# Designing a nanobody against a DnaA C-terminal domain

The target was a bacterial protein containing the C-terminal domain of the chromosomal replication initiator DnaA.

Target sequence: MSIDQVLSAVSEHTGVSVDRIIGKRRDQATAEARRIAMYMLREDAHLTSTRVGQAIGGKDHSTVLYAQKRFEQLMEIDSSKRDHLAAIRNILTRSRRVPTQAH

The site was largely helical and rich in positive charge. Its helices presented Gln28, Ala31, Glu32, Arg34, Arg35, Thr63, Tyr66, Arg70, Gln73, Leu74 and Lys81, while loops supplied Arg26 and Lys59.

Starting nanobody, numbered sequentially along the chain: DVQLVESGGGLVNPGGSLRLSCAASGRTSSIKASGWFRQAPGKEREFVVAIRRDGKTFDAVSLEGRFTISRDNAKNTVYLQINSLRPEDTAVYYCASSVFNDGFDDILVDDMDYWGQGTLVTVSS

The predicted pose of the binder on its target:
Amino acid sequence: MSIDQVLSAVSEHTGVSVDRIIGKRRDQATAEARRIAMYMLREDAHLTSTRVGQAIGGKDHSTVLYAQKRFEQLMEIDSSKRDHLAAIRNILTRSRRVPTQAH
Amino acid sequence: DVQLVESGGGLVNPGGSLRLSCAASGRTSSIKASGWFRQAPGKEREFVVAIRRDGKTFDAVSLEGRFTISRDNAKNTVYLQINSLRPEDTAVYYCASSVFNDGFDDILVDDMDYWGQGTLVTVSS
Repeated sequence: MSIDQVLSAVSEHTGVSVDRIIGKRRDQATAEARRIAMYMLREDAHLTSTRVGQAIGGKDHSTVLYAQKRFEQLMEIDSSKRDHLAAIRNILTRSRRVPTQAH
Repeated sequence: DVQLVESGGGLVNPGGSLRLSCAASGRTSSIKASGWFRQAPGKEREFVVAIRRDGKTFDAVSLEGRFTISRDNAKNTVYLQINSLRPEDTAVYYCASSVFNDGFDDILVDDMDYWGQGTLVTVSS
């Protein structure tokens, strides 16, 4: 699973462009999309927090770790967060191909 | 727990300035970030400006630097200075605090743990 695949899926679901997700705008919709992207790059793409920070506007790794932890906490109490995540994962499943064994 | 009380709202003319205050009480040492949000009639609550415990400040880019946060630790009070007021700044302004956010520059409504009741700012048209 690539960074571009995750960002495109988040963008499709949220309506926030990839450029805004990796940019510096702090409106609620953009900031939420960015947090979801950070979470999924950690949990679904298995990237390090440093690599995720580099992909998302040059954020420090501590920013990524906080976003991951906070989104996990919110999913415990807010089903809409879980619903957003499930919907984005469904988009990824439809757009992904089975990885080849080639290097 | 933390209690937050806003003050300083009112009616102002366009181009004017206003200073809002947010006095915090209770377990104020647990606060890692403080900020201001606003909600105009018929709209969702939006981020305005925040300050972290380390003193770094963050603002909404769309507000063009007209909103400045400051903090007086001796009084457990944060301030919002609003300059060059416009009719679209008419809203209820809310003070909020977080006990989690000490490393972030993205400030979301659901990151805030405590909220004040709000103070109304009306800019005449």

The nanobody engaged this site mostly through CDR3, which held every mutated position unless noted otherwise. All structures and binding effects came from computational prediction of the complexes, not from measurement. Each step mutated the best design so far, called the reference, and was compared with it.

## 1. D106E

D106E was predicted to impair binding severely. The binder's Asp106 had rested against target Ala31 and Arg34, forming a salt bridge with the arginine. Glutamate kept the charge but added a methylene group, and the variant could not be placed reliably on the target. This suggested that the carboxylate's reach mattered as well as its charge.

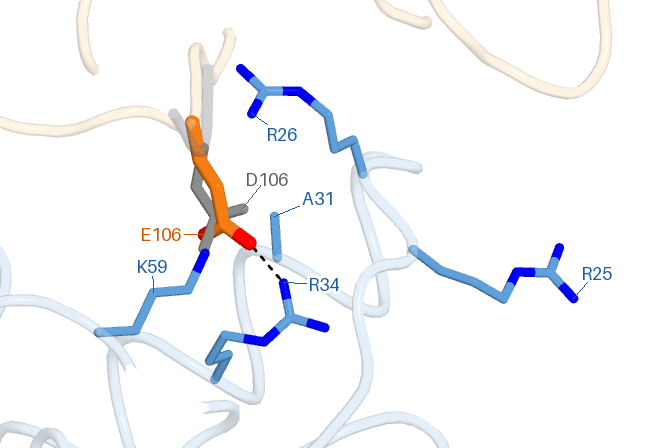
D106E with the old side chain in gray, the new one in orange, and target residues including Arg26, Arg34 and Lys59 in blue. In every panel, a dashed line is a polar contact in that particular model; the discussion ignores those that don't recur across predictions.

## 2. D110P

With D110P, the modelled interaction got much weaker. Although close to the target's negative Glu32, Asp110 had formed salt bridges with target Arg35 and Lys81 and a backbone hydrogen bond to Arg70. No dependable complex emerged with proline, which carries no charge, lacks an amide hydrogen and restricts the backbone. Any of these could have contributed.

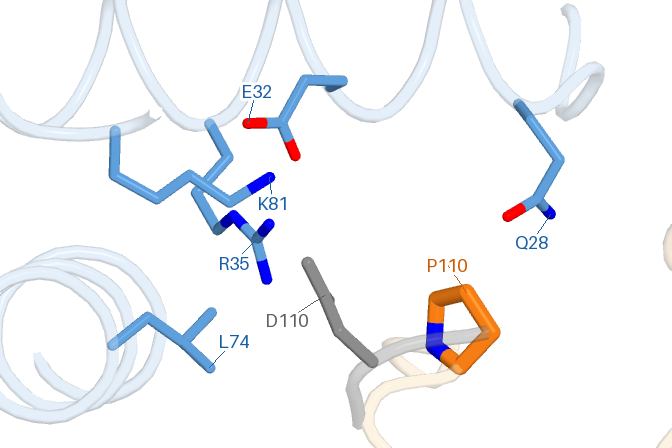
D110P overlaid on the reference pose, with target Glu32, Arg35 and Lys81.

## 3. F58L + F100Q

F58L + F100Q was computed to be favorable and became the reference. In CDR2, Phe58 had only grazed target Arg26, whereas leucine settled against it. Phe100 had lain against target Tyr66 and Gln73, while glutamine touched these and Arg70 lightly. A closer fit at Arg26 or a polar side chain at a polar patch might have helped, but the two effects were not separated.

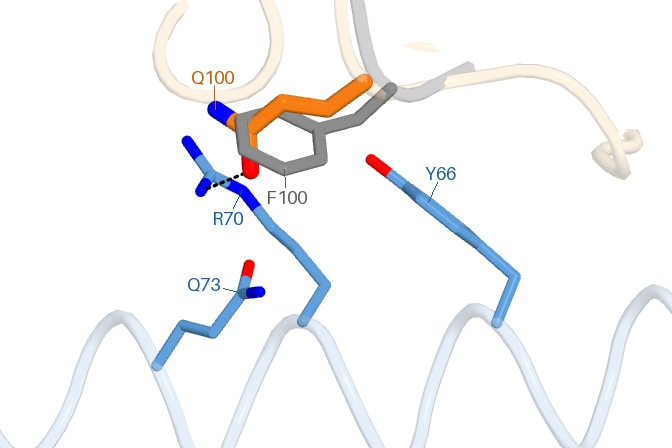
F100Q beside target Tyr66, Arg70 and Gln73.

## 4. S34T + Q100F + D105E

S34T + Q100F + D105E was expected to hurt. Neither serine nor threonine at CDR1 position 34 contacted the target consistently, and the restored Phe100 only brushed target Tyr66. Glu105 kept the aspartate's backbone hydrogen bond to target Arg26 and its contact with Thr63, but lost the packing and salt bridge with Lys59. That lost charge pair was a plausible cause, though not an isolated one.

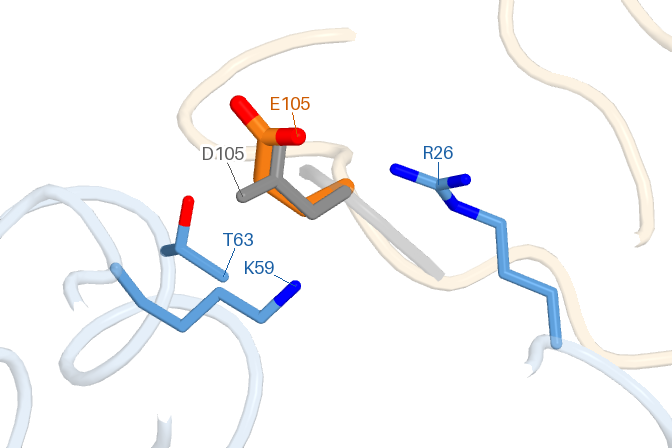
D105E with target Arg26, Lys59 and Thr63.

## 5. D106E

Tried on the newer reference, D106E was computed to be unfavorable. Glu106 retained the salt bridge with target Arg34 and added one with Lys59, but left Ala31. Meanwhile, the binder's Asp105 lost its own bridge to Lys59, and Ile107 lost its backbone hydrogen bond to target Gln28. The longer side chain apparently gained a partner at its neighbors' expense, supporting the idea that aspartate's length suited this position.

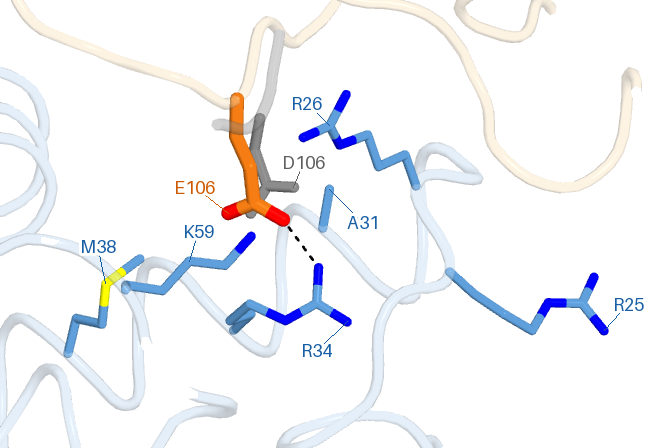
D106E among target Arg26, Ala31, Arg34 and Lys59.

## 6. L108I

L108I weakened the modelled interaction. Leu108 had nestled against target Gln28, Ala31, Glu32 and Arg35, where a methyl group and the carbon stems of polar side chains could accommodate a hydrophobic residue. Isoleucine lost the Glu32 contact.

Elsewhere, Asp105 gained a hydrogen bond to target Thr63, but the Asp105 bridge to Lys59, the Ile107 bond to Gln28 and the Asp111 bridge to Arg70 disappeared. Branching nearer the backbone may have shifted this version of the loop.

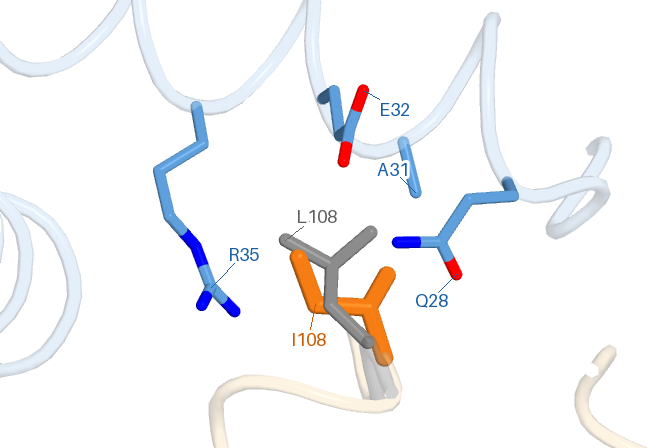
L108I with target Gln28, Ala31, Glu32 and Arg35.

## 7. G103P + L108I + M112F

G103P + L108I + M112F was predicted to improve binding, and all three mutations were carried forward. Gly103 had skimmed target Ser62, Thr63 and Tyr66, whereas proline packed against Tyr66. Ile108 now kept all of leucine's partners, including Glu32. Phe112 lightly touched target Arg70, where methionine had made no lasting contact.

The binder's Asp102 gained packing and a hydrogen bond with Tyr66, and Gln100 settled against Arg70. In exchange, Asp106 lost its packing with Arg34, Ile107 its bond to Gln28, and Asp111 its bridge to Arg70. Proline may have stiffened the loop usefully, but no mutation could be credited individually. Given step 6, the value of Ile108 seemed to depend on its surroundings.

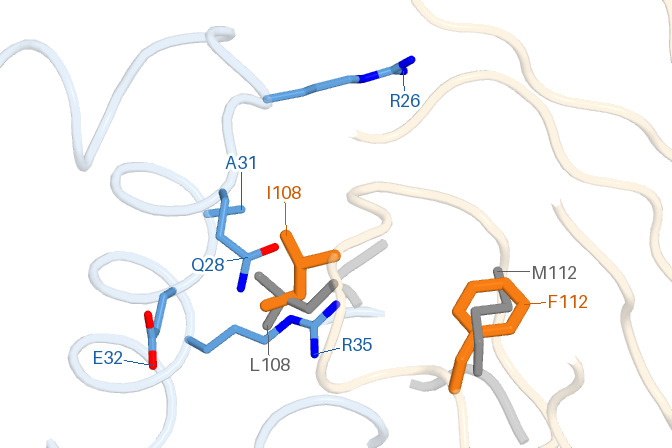
L108I and M112F, with target residues including Gln28, Glu32 and Arg35.

## 8. D105G + I108P

D105G + I108P was computed to be strongly unfavorable. Asp105 had formed a salt bridge with target Lys59 and a hydrogen bond with Thr63, while Ile108 covered the patch from Gln28 to Arg35. Glycine removed the charged side chain and proline constrained the backbone, so either could have disrupted the interface. The variant's position on the target was too uncertain to interpret.

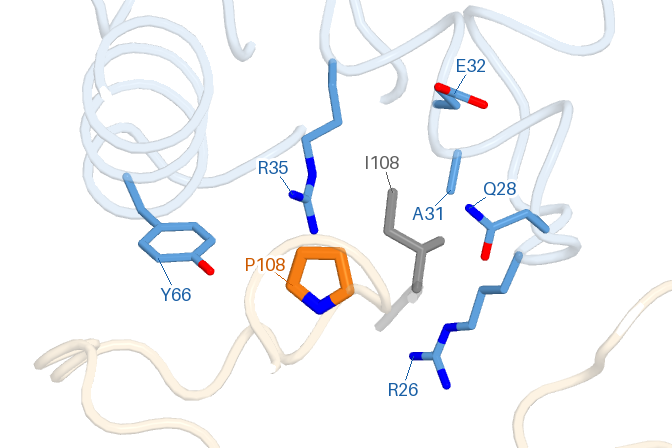
I108P overlaid on the reference pose, near target Gln28, Ala31, Glu32 and Arg35.

## 9. D102I

With D102I, the modelled interaction got much stronger, and the variant became the reference. Asp102 had packed against and hydrogen-bonded to target Tyr66, yet isoleucine made only glancing contact with it. The binder's Asp105 gained a salt bridge with target Arg26 while losing its hydrogen bond to Thr63, and Gln100 loosened from Arg70.

These contacts did not readily explain so large a gain. Removing one charge from an acidic loop may have eased internal repulsion or the cost of shedding water.

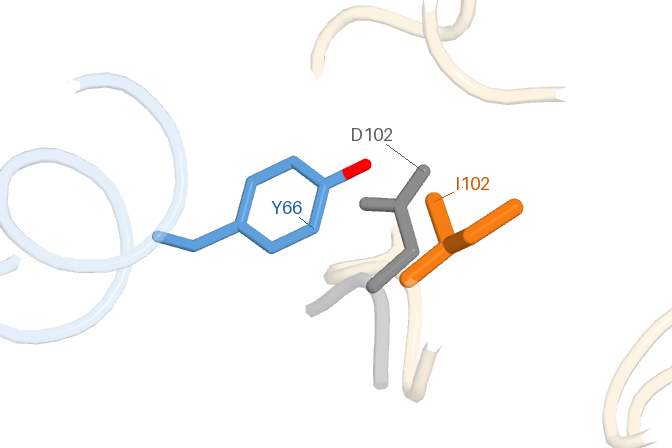
D102I beside target Tyr66.

## 10. Q100F + V109A

Q100F + V109A was predicted to impair binding. Phe100 leaned on target Gln73, replacing glutamine's light contacts with Tyr66, Arg70 and Gln73. Ala109 lost valine's backbone hydrogen bond to target Gln28, and Asp105 lost its bridge to Arg26. Alanine has the same backbone groups, so valine's side chain may have helped position them, although Phe100 could also have been responsible.

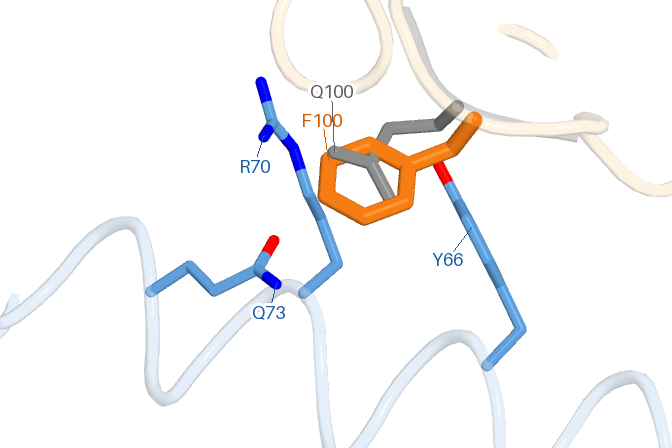
Q100F with target Tyr66, Arg70 and Gln73.

## 11. Q100P + I108L

Q100P + I108L was expected to hurt. Of glutamine's light contacts, Pro100 kept only the one with target Arg70. Leu108 matched isoleucine's packing against target Gln28, Glu32 and Arg35 and added Ala31. Since that patch stayed covered, a backbone restriction from proline was a reasonable suspect, but the contacts did not settle the matter.

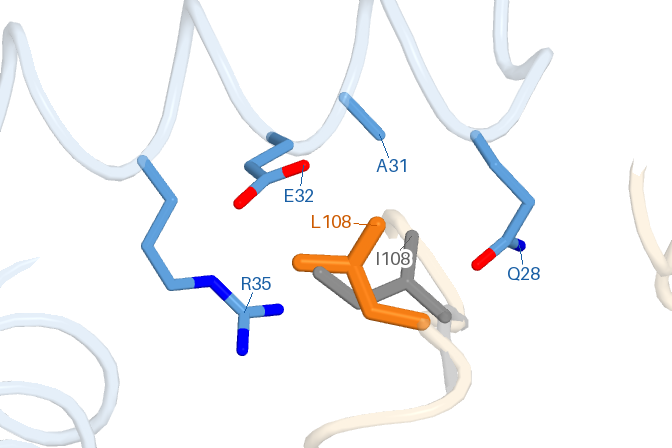
I108L against target Gln28, Ala31, Glu32 and Arg35.

## 12. I102L + I108Y

I102L + I108Y made the modelled interaction far weaker. Leu102 sat more firmly against target Tyr66 than isoleucine had, and Tyr108 kept Glu32 and Arg35 while trading Gln28 for Ala31. The binder's Asp105 gained a hydrogen bond to target Thr63 but lost its salt bridges with both Arg26 and Lys59. The bulky ring may have displaced the loop, though leucine's share was unknown.

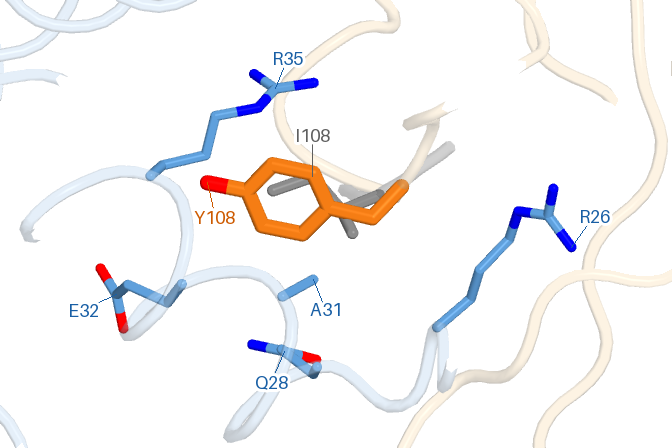
I108Y with target Arg26, Gln28, Ala31, Glu32 and Arg35.

## 13. Q100H + I102F + I108S

A large predicted loss of binding followed Q100H + I102F + I108S, and no trustworthy complex was obtained. Gln100 and Ile102 had made only light contacts around target Tyr66, whereas Ile108 had packed against Gln28, Glu32 and Arg35. Small, polar serine would probably have covered that patch poorly, but the two new rings could also have interfered.

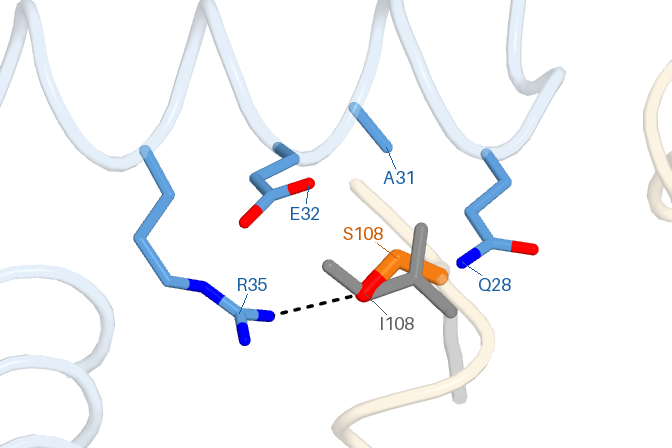
I108S near target Gln28, Ala31, Glu32 and Arg35.

## 14. I107F + I108V

I107F + I108V was expected to hurt considerably. Ile107 had made a backbone hydrogen bond to target Gln28, while phenylalanine found no consistent partner. The smaller Val108 exchanged Glu32 for Ala31. The binder's Phe104 gained contacts with target Arg35, Thr63 and Tyr66, but Asp105 lost Lys59 and Asp106 lost its bridge to Arg26. The loop seemed to have rearranged, with new packing failing to compensate for lost charge pairs.

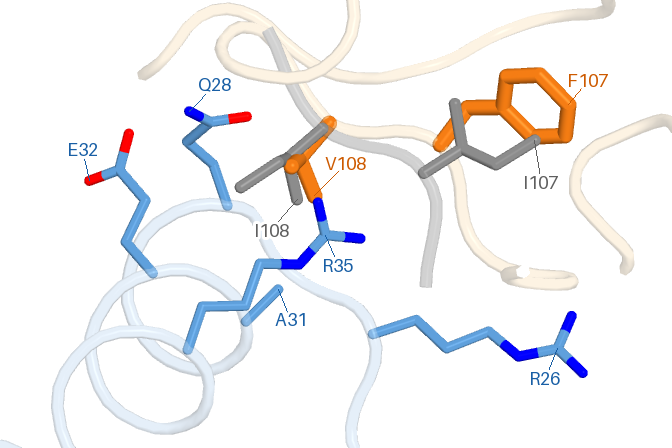
I107F and I108V, with target residues including Arg26, Gln28 and Arg35.

## 15. Q100H + I102N + D111Q

Q100H + I102N + D111Q was computed to be highly unfavorable and left the binder's placement unresolved. Gln100 and Ile102 had touched the target only lightly, but Asp111 had formed a salt bridge with target Arg35 and both packed against and hydrogen-bonded to Tyr66. Neutral glutamine could not supply that charge pair, making it a likely contributor.

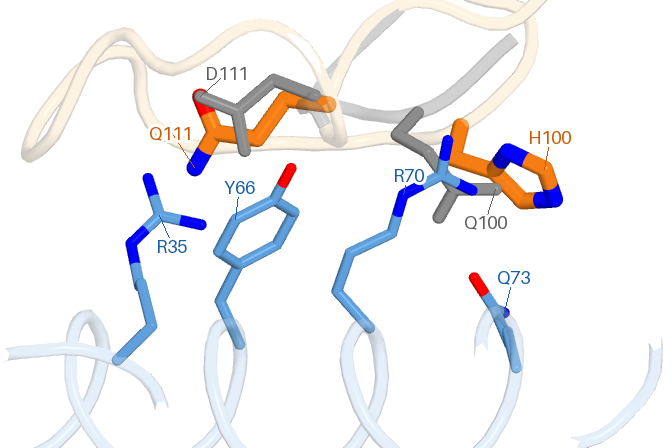
D111Q and Q100H overlaid on the reference pose, with target Arg35, Tyr66, Arg70 and Gln73.

## 16. N101W + D110Q + D111Q

N101W + D110Q + D111Q was predicted to impair binding sharply. Asn101 had merely brushed target Tyr66. Asp110 had bridged to target Lys81, rested against Leu74 and made a backbone hydrogen bond to Arg70, while Asp111 paired with Arg35. No reliable binding geometry was found for the variant. Losing adjacent negative charges probably outweighed any relief of repulsion from Glu32, although tryptophan's bulk could also have mattered.

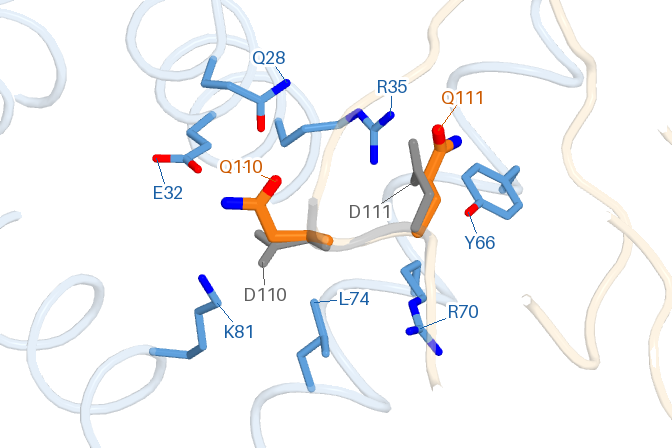
D110Q and D111Q overlaid on the reference pose, with target Glu32, Arg35, Arg70 and Lys81.

## What the predictions favored

The best design came from step 9 and carried F58L + F100Q + D102I + G103P + L108I + M112F. Its interface was modelled with confidence, and its predicted binding was much stronger than that of the starting nanobody.

Final sequence: DVQLVESGGGLVNPGGSLRLSCAASGRTSSIKASGWFRQAPGKEREFVVAIRRDGKTLDAVSLEGRFTISRDNAKNTVYLQINSLRPEDTAVYYCASSVQNIPFDDIIVDDFDYWGQGTLVTVSS

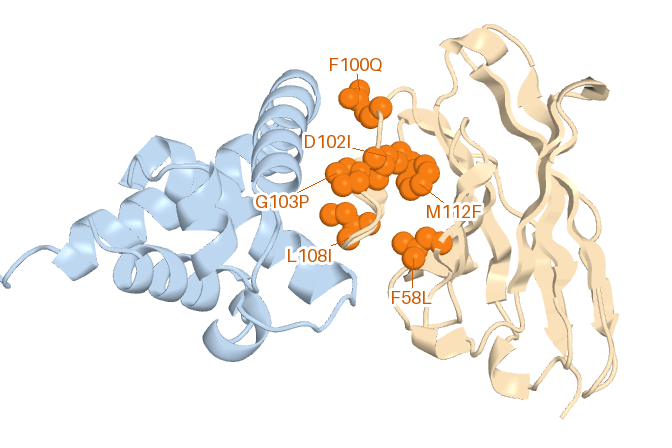
The final complex, with the target in pale blue, the binder in pale orange and side chains that differ from the start as orange spheres.

Above all, the predictions favored short acidic side chains in CDR3 facing the target's basic residues. Asp105 paired with target Arg26 and Lys59, Asp106 with both of these and Arg34, Asp110 with Lys81, Asp111 with Arg35, and Asp113 with Arg70. Acidity was not favored everywhere, since isoleucine clearly outperformed aspartate at binder position 102.

Among the uncharged positions, the models favored a medium-sized aliphatic residue at 108, with the choice of isoleucine or leucine depending on context. Ile107 and Val109 held target Gln28 through backbone hydrogen bonds, and Pro103 lay against Thr63 and Tyr66. Glutamine at 100 was preferred, though only ever tested alongside other mutations.

The clearest changes to avoid were glutamate at 106 and proline at 110, each unfavorable on its own. Combined mutations also argued against altering Asp105, neutralizing Asp110 or Asp111, putting aromatic residues at 107 or 108, and shrinking 108 or 109. Added packing was generally not predicted to help when it came at the cost of the loop's salt bridges to Arg26 and Lys59.